# Mutating a helical minibinder against Avd

The target is the diversity-generating retroelement protein Avd from Synechococcales.

Target sequence: MPILEATLELIRWFIPILHRLPRQHRFGLGDRLITNLYELMEQLALARFQREKLPILEPLAGRLHLIQLQTRLLHEFSLIDLRRYEHASRLIATIGRQHSGWLAQQRRPAAVPCPQP

Starting binder: SKFDELFDKILKVMKKLYKAMSKGDLDEDFIEKNLKELAKLEKELEENYSKDKKDYFDLLISQVDDLKRIIKKEMKKSKKKKKKKKKKK

The two are predicted to dock like this:
């Protein structure tokens, strides 16, 4: 699934960055961010196998917002530069679009092309 | 919005505090002054959030609490080192 692949790419990209954070950020902001990323991946993987996907998918919008906020905090605290911040933001945005598309698909009336917003 | 303004102000104070803690010599007066400002801003933020901002509020408060814990630990280390200067440590 593209959303799982995008999420794994973001995690793989973040791991060496978070590992190299100064001590005072590694075990606080860093640990909080990587935990949120793993929770996101786990819930997306779980949603693949659930009959009712909305209860799993709907809370993930908030988790994605928190991941973006934590990424912004890394930049605000001068722990990543602008280039890394923009790259992470693009990856998070890609996941967000795929998540929104999945939500929209699950909310549509069954087997009918949606003719309206 | 008032919430967004307070949110950004808190981030600026947090940035100043993290920067102050990265220095070899901790400026205790600067840190205490900014902790008081942070506490004031937290209270104002709590008074100005709505249900749709709850996740943002909760995350920011958790980050402030982490910073306070880190500051408390580092200030104790700084005082301990000053008391042990006779022992060359």
């Amino acid at each position: 699934m593209p959303i799982l692949e995008a999420t794994l790419e973001l995690i793989r990209w973040f791991i060496p960055i978070l590992h190299r954070l100064p001590r005072q950020h590694r075990f606080g902001l860093g640990d909080r961010l990587i935990t949120n990323l793993y929770e996101l991946m786990e819930q997306l993987a779980l949603a693949r196998f659930q009959r009712e996907k909305l209860p799993i998918l709907e809370p993930l919008a908030g988790r994605l917002h928190l991941i973006q906020l934590q990424t912004r905090l890394l930049h605000e605290f001068s722990l990543i530069d602008l280039r890394r911040y923009e790259h992470a933001s693009r990856l998070i945005a890609t996941i967000g679009r795929q998540h929104s598309g999945w939500l929209a698909q699950q909310r549509r009336p069954a087997a009918v092309p949606c003719p309206q917003p | 919005s008032k919430f967004d303004e307070l949110f950004d102000k808190i981030l600026k104070v947090m940035k100043k505090l993290y920067k102050a803690m990265s220095k070899g010599d901790l400026d205790e007066d600067f840190i205490e002054k900014n902790l008081k400002e942070l506490a004031k801003l937290e209270k104002e933020l709590e008074e100005n959030y709505s249900k749709d901002k709850k996740d943002y509020f909760d995350l920011l408060i958790s980050q402030v609490d982490d910073l306070k814990r880190i500051i408390k630990k580092e200030m104790k280390k700084s005082k301990k080192k000053k008391k042990k200067k006779k022992k060359k440590k």

Nothing here is measured: every structure and every effect on binding is a computed prediction.

## The binder's first and third helices

What does I70Q do in the binder's third helix? Predicted binding stays about the same. Glutamine replaces a hydrophobic side chain with a polar one, but neither version has a dependable placement on the target. The starting design remains the incumbent, the best design so far.

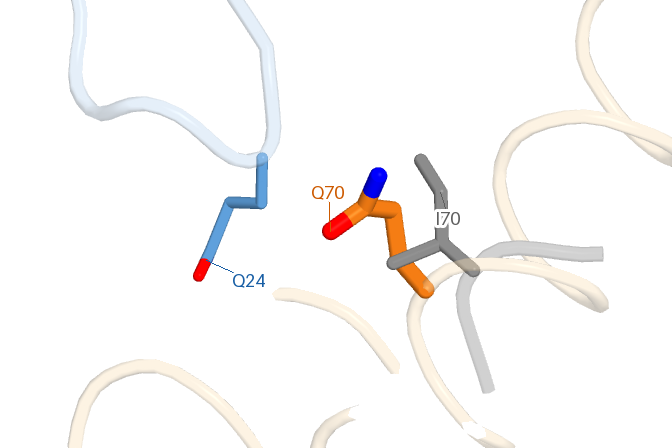
I70Q near the target's Gln24, with the old side chain in gray, the new one in orange and target residues in blue. The close-ups each come from a single predicted structure, whose polar contacts are dashed; the text goes by what most predictions agree on, which may be fewer bonds.

How about D55L, earlier in that helix? It makes no real difference to predicted binding. Trading a negative charge for a greasy leucine leaves the binder's position unresolved, and the mutation is dropped.

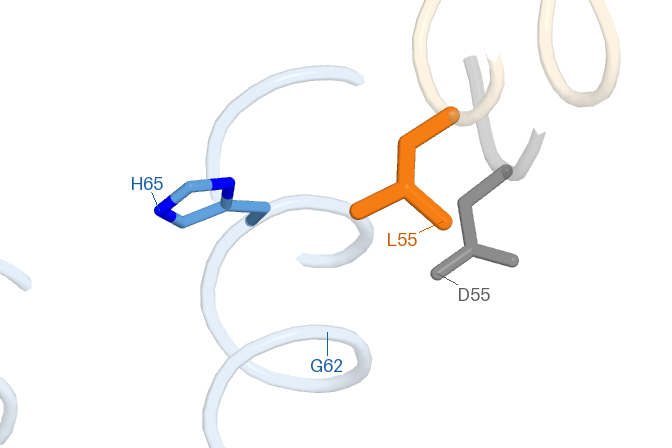
D55L beside the target's Gly62 and His65.

What happens with D66F, also in the third helix? The variant is a poorer predicted binder. A large aromatic ring replaces a small acid, but with no reliable pose for either, contacts cannot explain the loss.

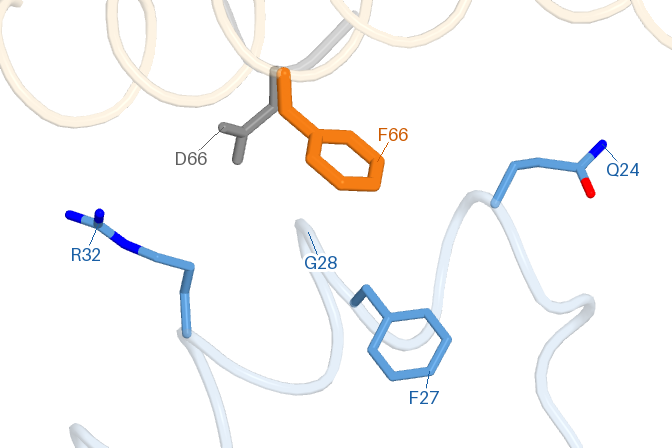
D66F with the target's Gln24, Phe27, Gly28 and Arg32.

What does K15N do in the first helix? Predicted binding is weaker. Asparagine is shorter than lysine, uncharged and less suited to a helix. Any of these could matter, though the complex is too uncertain to say.

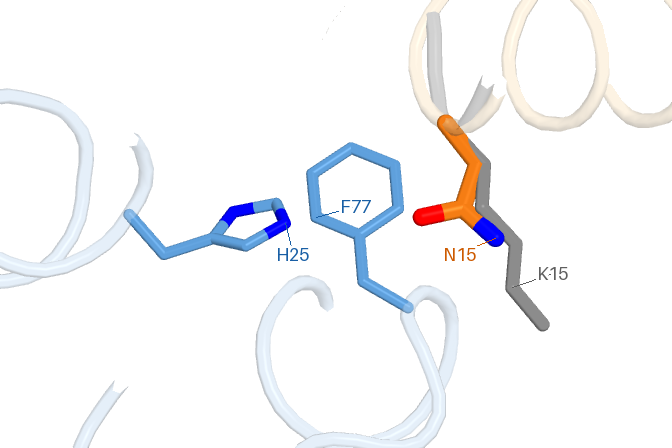
K15N near the target's His25 and Phe77, with the old binder superimposed on the new pose.

And K15R+S22D, both in the first helix? Predicted binding is essentially unchanged. The binder's Arg15 keeps the positive charge and just grazes the target's Glu76 and Phe77, while its Asp22 finds no lasting partner. The pair is not kept.

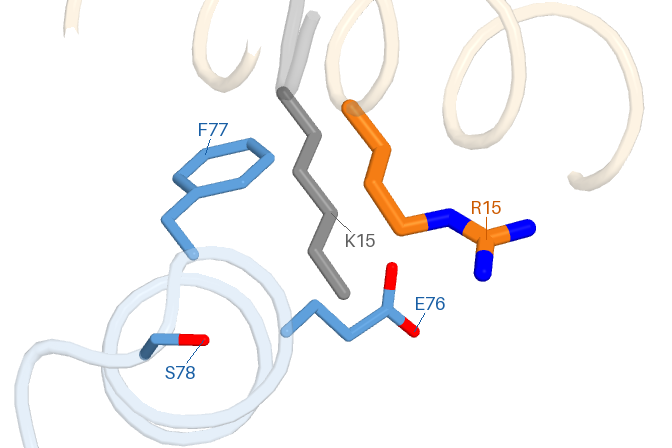
K15R alongside the target's Glu76, Phe77 and Ser78.

How does D66E fare in the third helix? It brings a predicted loss, although it only lengthens the acid by one carbon. The pose stays uncertain, so the cause is unclear, but aspartate now outranks both a longer acid and an aromatic ring here.

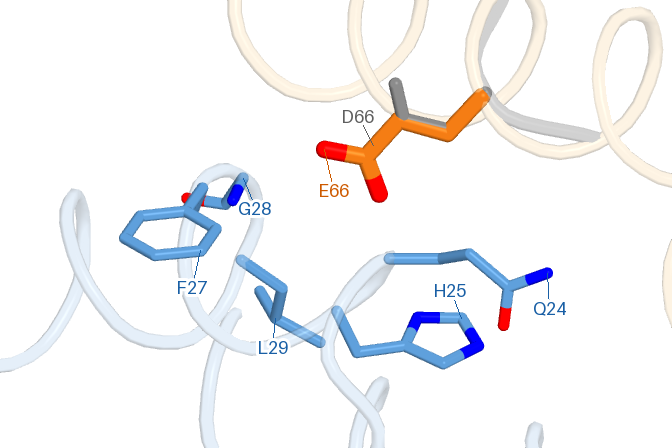
D66E near the target's Gln24, His25, Phe27, Gly28 and Leu29, with the old binder superimposed on the new pose.

What about K15T, back in the first helix? This too is a poorer predicted binder, again without a trustworthy pose. Threonine, like asparagine, gives up lysine's reach and charge, which suggests that the binder's position 15 prefers a long, basic side chain.

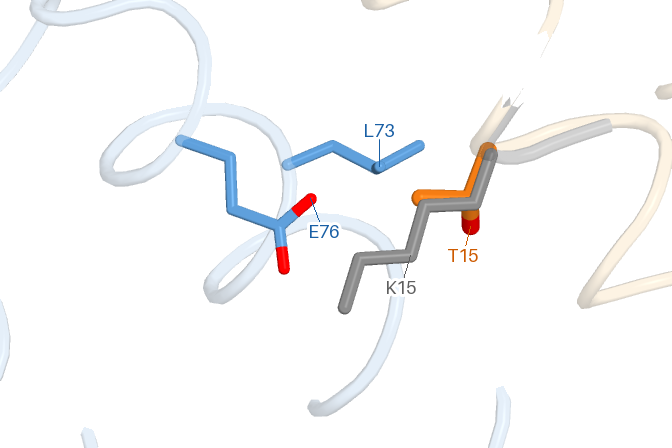
K15T near the target's Leu73 and Glu76, with the old binder superimposed on the new pose.

What follows from M21Y, further along that helix? Predicted binding weakens. A flexible methionine becomes a bulky, rigid tyrosine, and no dependable contacts are available to account for the result. The starting design is still the incumbent.

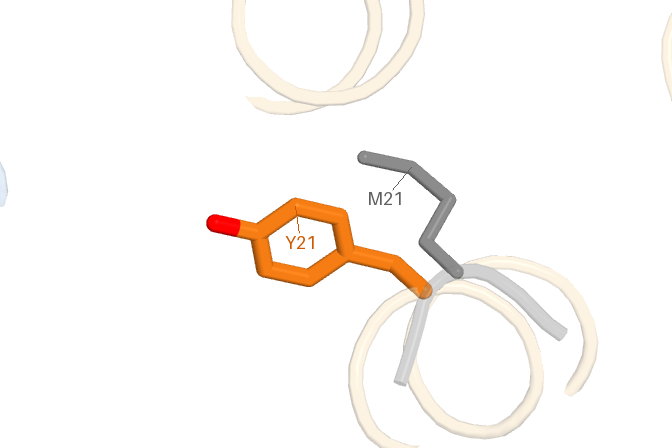
M21Y, with no target residue close enough to be drawn.

## Along the target's helices

What does S22R+Q63E do, with one mutation in the first helix and one in the third? The predicted gain is large, and this variant becomes the incumbent. The binder now settles into a defined position. Its Arg22 hydrogen-bonds to the backbone of the target's Phe77, while its Glu63 forms a salt bridge with the target's Arg32 and rests against Leu29 and Leu73.

Both make chemical sense. Arginine is a long hydrogen-bond donor that can reach an exposed backbone carbonyl near the end of a helix, and glutamate keeps glutamine's shape while adding a charge opposite to that of Arg32. Because they arrive together, neither can be given the credit alone.

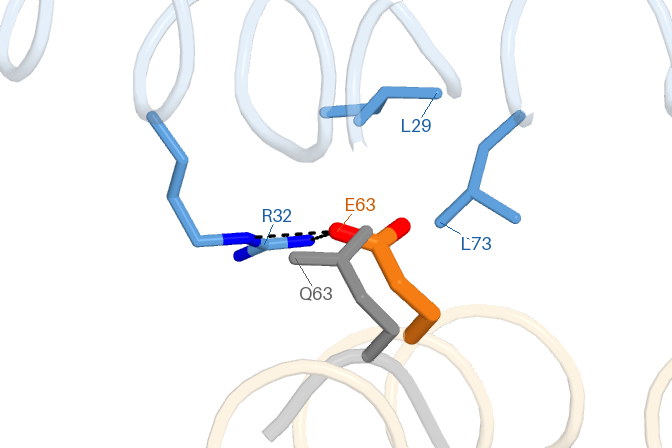
Q63E with the target's Leu29, Arg32 and Leu73.

What is the effect of M14F in the first helix? Predicted binding is far weaker. The new ring lies against the target's Phe77, as the methionine did, but the binder's Arg22 loses its backbone hydrogen bond and its Leu11 loses touch with the target's Leu73. A new contact between the binder's Tyr56 and the target's Gly62 does not compensate. The rigid ring probably shifts the helix where methionine could bend to fit.

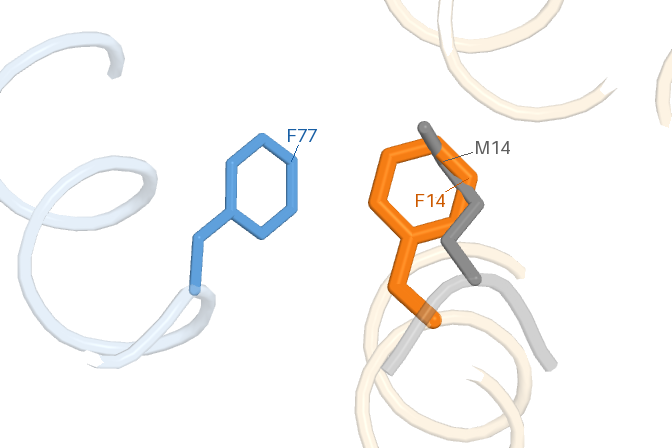
M14F next to the target's Phe77.

How does Y56V turn out in the third helix? The variant is a better predicted binder and takes over as the incumbent. The binder's Tyr56 hydrogen-bonded to the target's His65 and leaned on Leu66 and Leu69, whereas valine keeps only the Leu69 contact. The lost contacts do not explain a gain, but a compact hydrophobic side chain may let the helix sit more comfortably on this leucine-rich surface.

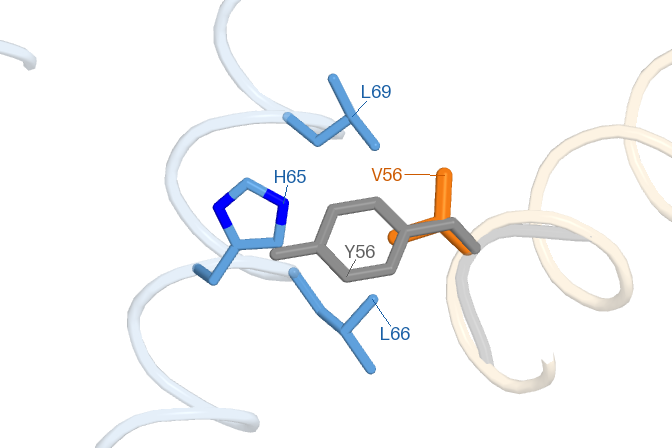
Y56V with the target's His65, Leu66 and Leu69.

What about M14F+D55Q, spanning both helices? The result is a large predicted loss. In the incumbent, the binder's Met14 touches the target's Phe77 and its Asp55 touches Leu66, but the variant has no reliable pose. Phe14 is the likelier cause given its earlier showing, though this trial cannot separate the two.

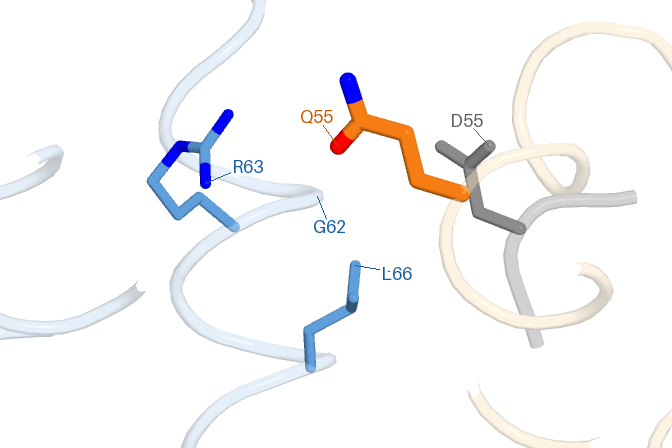
D55Q near the target's Gly62, Arg63 and Leu66.

And F7L+E63D, which shrinks a side chain in each helix? Predicted binding is much weaker, and the placement becomes uncertain. The binder's Phe7 had covered the target's Leu69, and its Glu63 had reached across Leu29 and Leu73 while pairing with Arg32. Leucine offers less surface, and aspartate keeps the charge with less reach. Either change, or both, could be responsible.

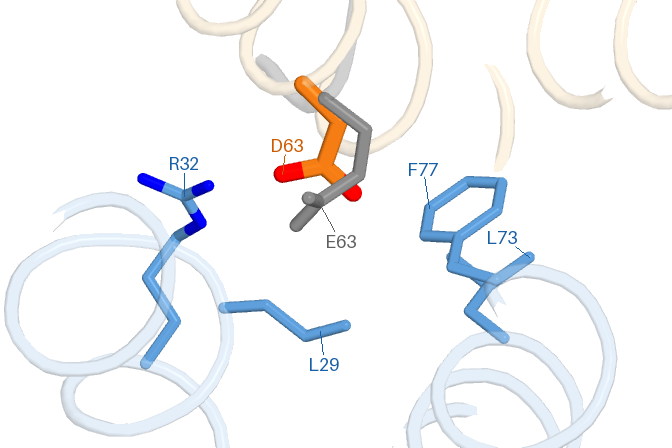
E63D with the target's Leu29, Arg32, Leu73 and Phe77, the variant superimposed on the earlier design's pose.

## Around the target's Phe77 and Leu66

What does Y18M+R22V do in the first helix? It makes a far poorer predicted binder, with no settled pose. The binder's Tyr18 had lain against the target's His25 and Phe77, and its Arg22 had bonded to the Phe77 backbone. Methionine lacks the flat ring, and valine's side chain cannot donate a hydrogen bond. The pair plausibly removes an anchor, though each mutation's share is unknown.

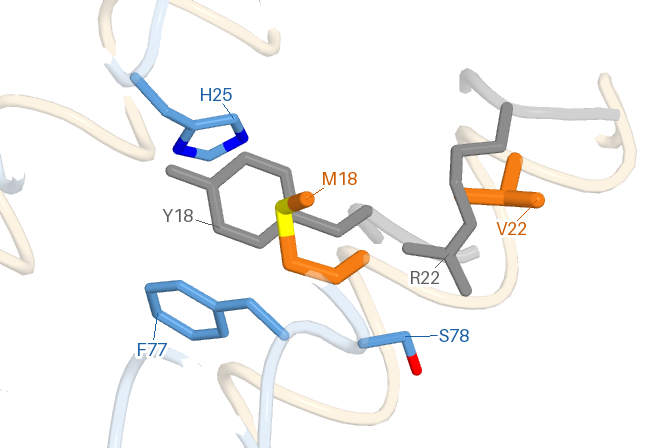
Y18M+R22V with the target's His25, Phe77 and Ser78.

What comes of L11V in the same helix? Predicted binding is stronger, and this becomes the incumbent. Leucine touched the target's Leu73 and Phe77, while valine touches Leu73 and Glu76. The binder's Glu63 also gives up its contact with Leu73. These shifts offer no obvious explanation, but the shorter side chain may ease crowding near Phe77 while still covering Leu73.

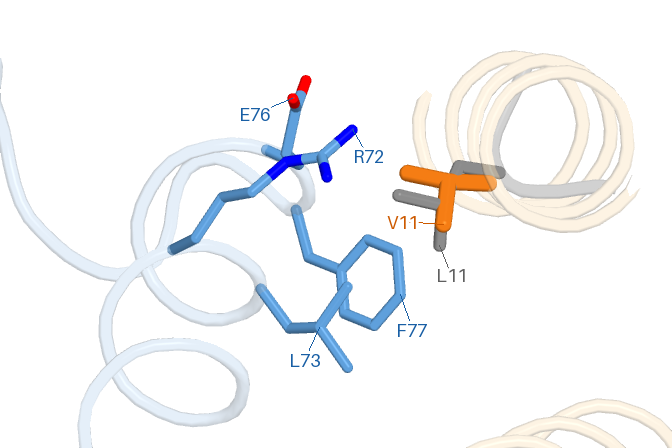
L11V among the target's Arg72, Leu73, Glu76 and Phe77.

What does D55Q do alone in the third helix? Predicted binding hardly moves, so the incumbent stays. Glutamine rests on the target's Leu66 just as aspartate does, suggesting that this contact does not need a charge. That also points to Phe14 as the trouble in M14F+D55Q, although the incumbent has changed since then.

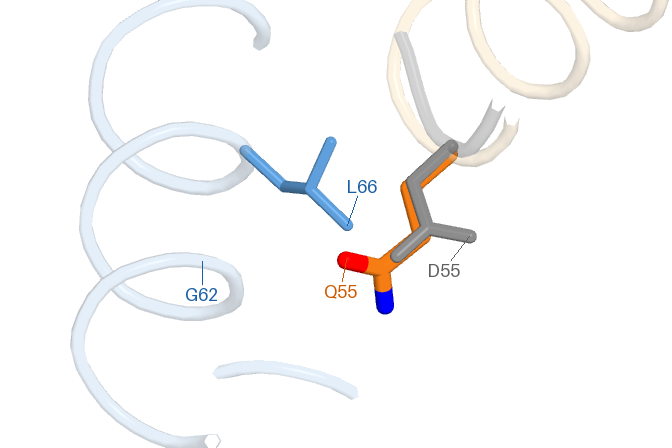
D55Q beside the target's Gly62 and Leu66.

What about Y49F, in a loop of the binder? Predicted binding is about level, and the mutation is not kept. Neither ring makes a persistent contact with the target, so removing the hydroxyl takes nothing from the interface.

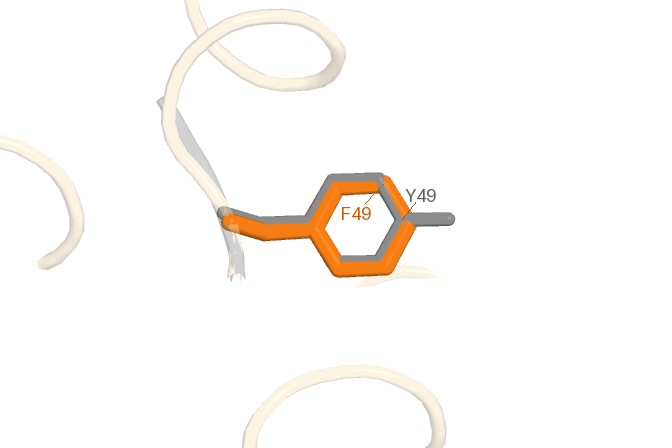
Y49F, with no target residue near enough to be shown.

How does M14F fare in the first helix with Val11 and Val56 in place? Predicted binding is far weaker. The ring now touches the target's Leu73 as well as Phe77, and the binder's Val56 picks up Leu66, but its Arg22 again loses the hydrogen bond to the Phe77 backbone. That bond disappears in both trials of M14F alone, suggesting that the ring disturbs the fit at this end of the helix in a way extra packing cannot repay.

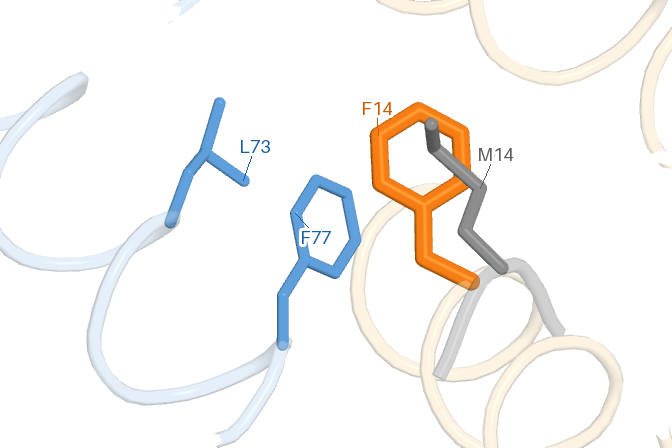
M14F against the target's Leu73 and Phe77.

## The whole interface

The best design carries L11V+S22R+Y56V+Q63E. It is a far better predicted binder than the start, and its interface is modelled with confidence.

Final binder: SKFDELFDKIVKVMKKLYKAMRKGDLDEDFIEKNLKELAKLEKELEENYSKDKKDVFDLLISEVDDLKRIIKKEMKKSKKKKKKKKKKK

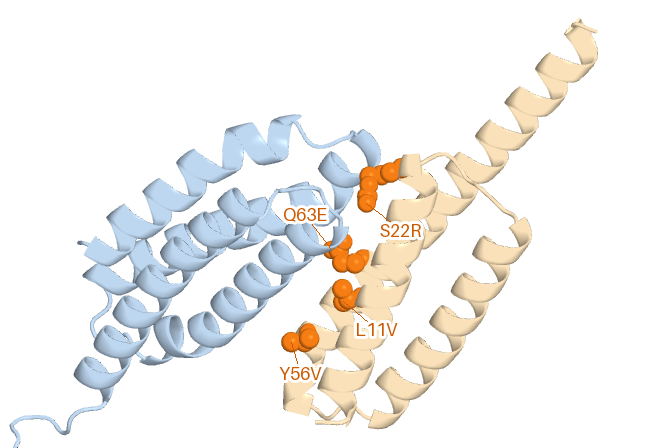
The final complex, with the target in pale blue, the binder in pale orange and the side chains that differ from the start as orange spheres.

The predictions favor two helices that cover the target's Leu66, Leu69, Leu73 and Phe77 with hydrophobic side chains of the appropriate size. On the binder, that means compact valines at 11 and 56, on the target's Leu73 and Leu69 respectively, and a flexible methionine at 14 against Phe77. The binder's Phe7 also covers Leu69, and its Tyr18 meets His25 and Phe77, though both were changed only in pairs. Its Leu59 adds untested packing against the target's Leu66 and Gln70.

Around this patch, the predictions favor complementary charges and hydrogen bonds. The binder's Glu63 and Asp66 pair with the target's Arg32, its Lys15 with Glu76, and its untested Asp8 with Arg72. Its Arg22 supplies a long donor that reaches the target's Phe77 backbone and Ser78. Binder positions 49 and 55 tolerate the substitutions tried, as does 70, though only before the pose was defined.

The clearest thing to avoid is phenylalanine at binder position 14. The predictions also disfavor the F7L+E63D and Y18M+R22V pairs and, on less certain early evidence, short neutral residues at 15, tyrosine at 21, and glutamate or phenylalanine at 66. Against this target they reward a side chain that fits, even when a larger one touches more.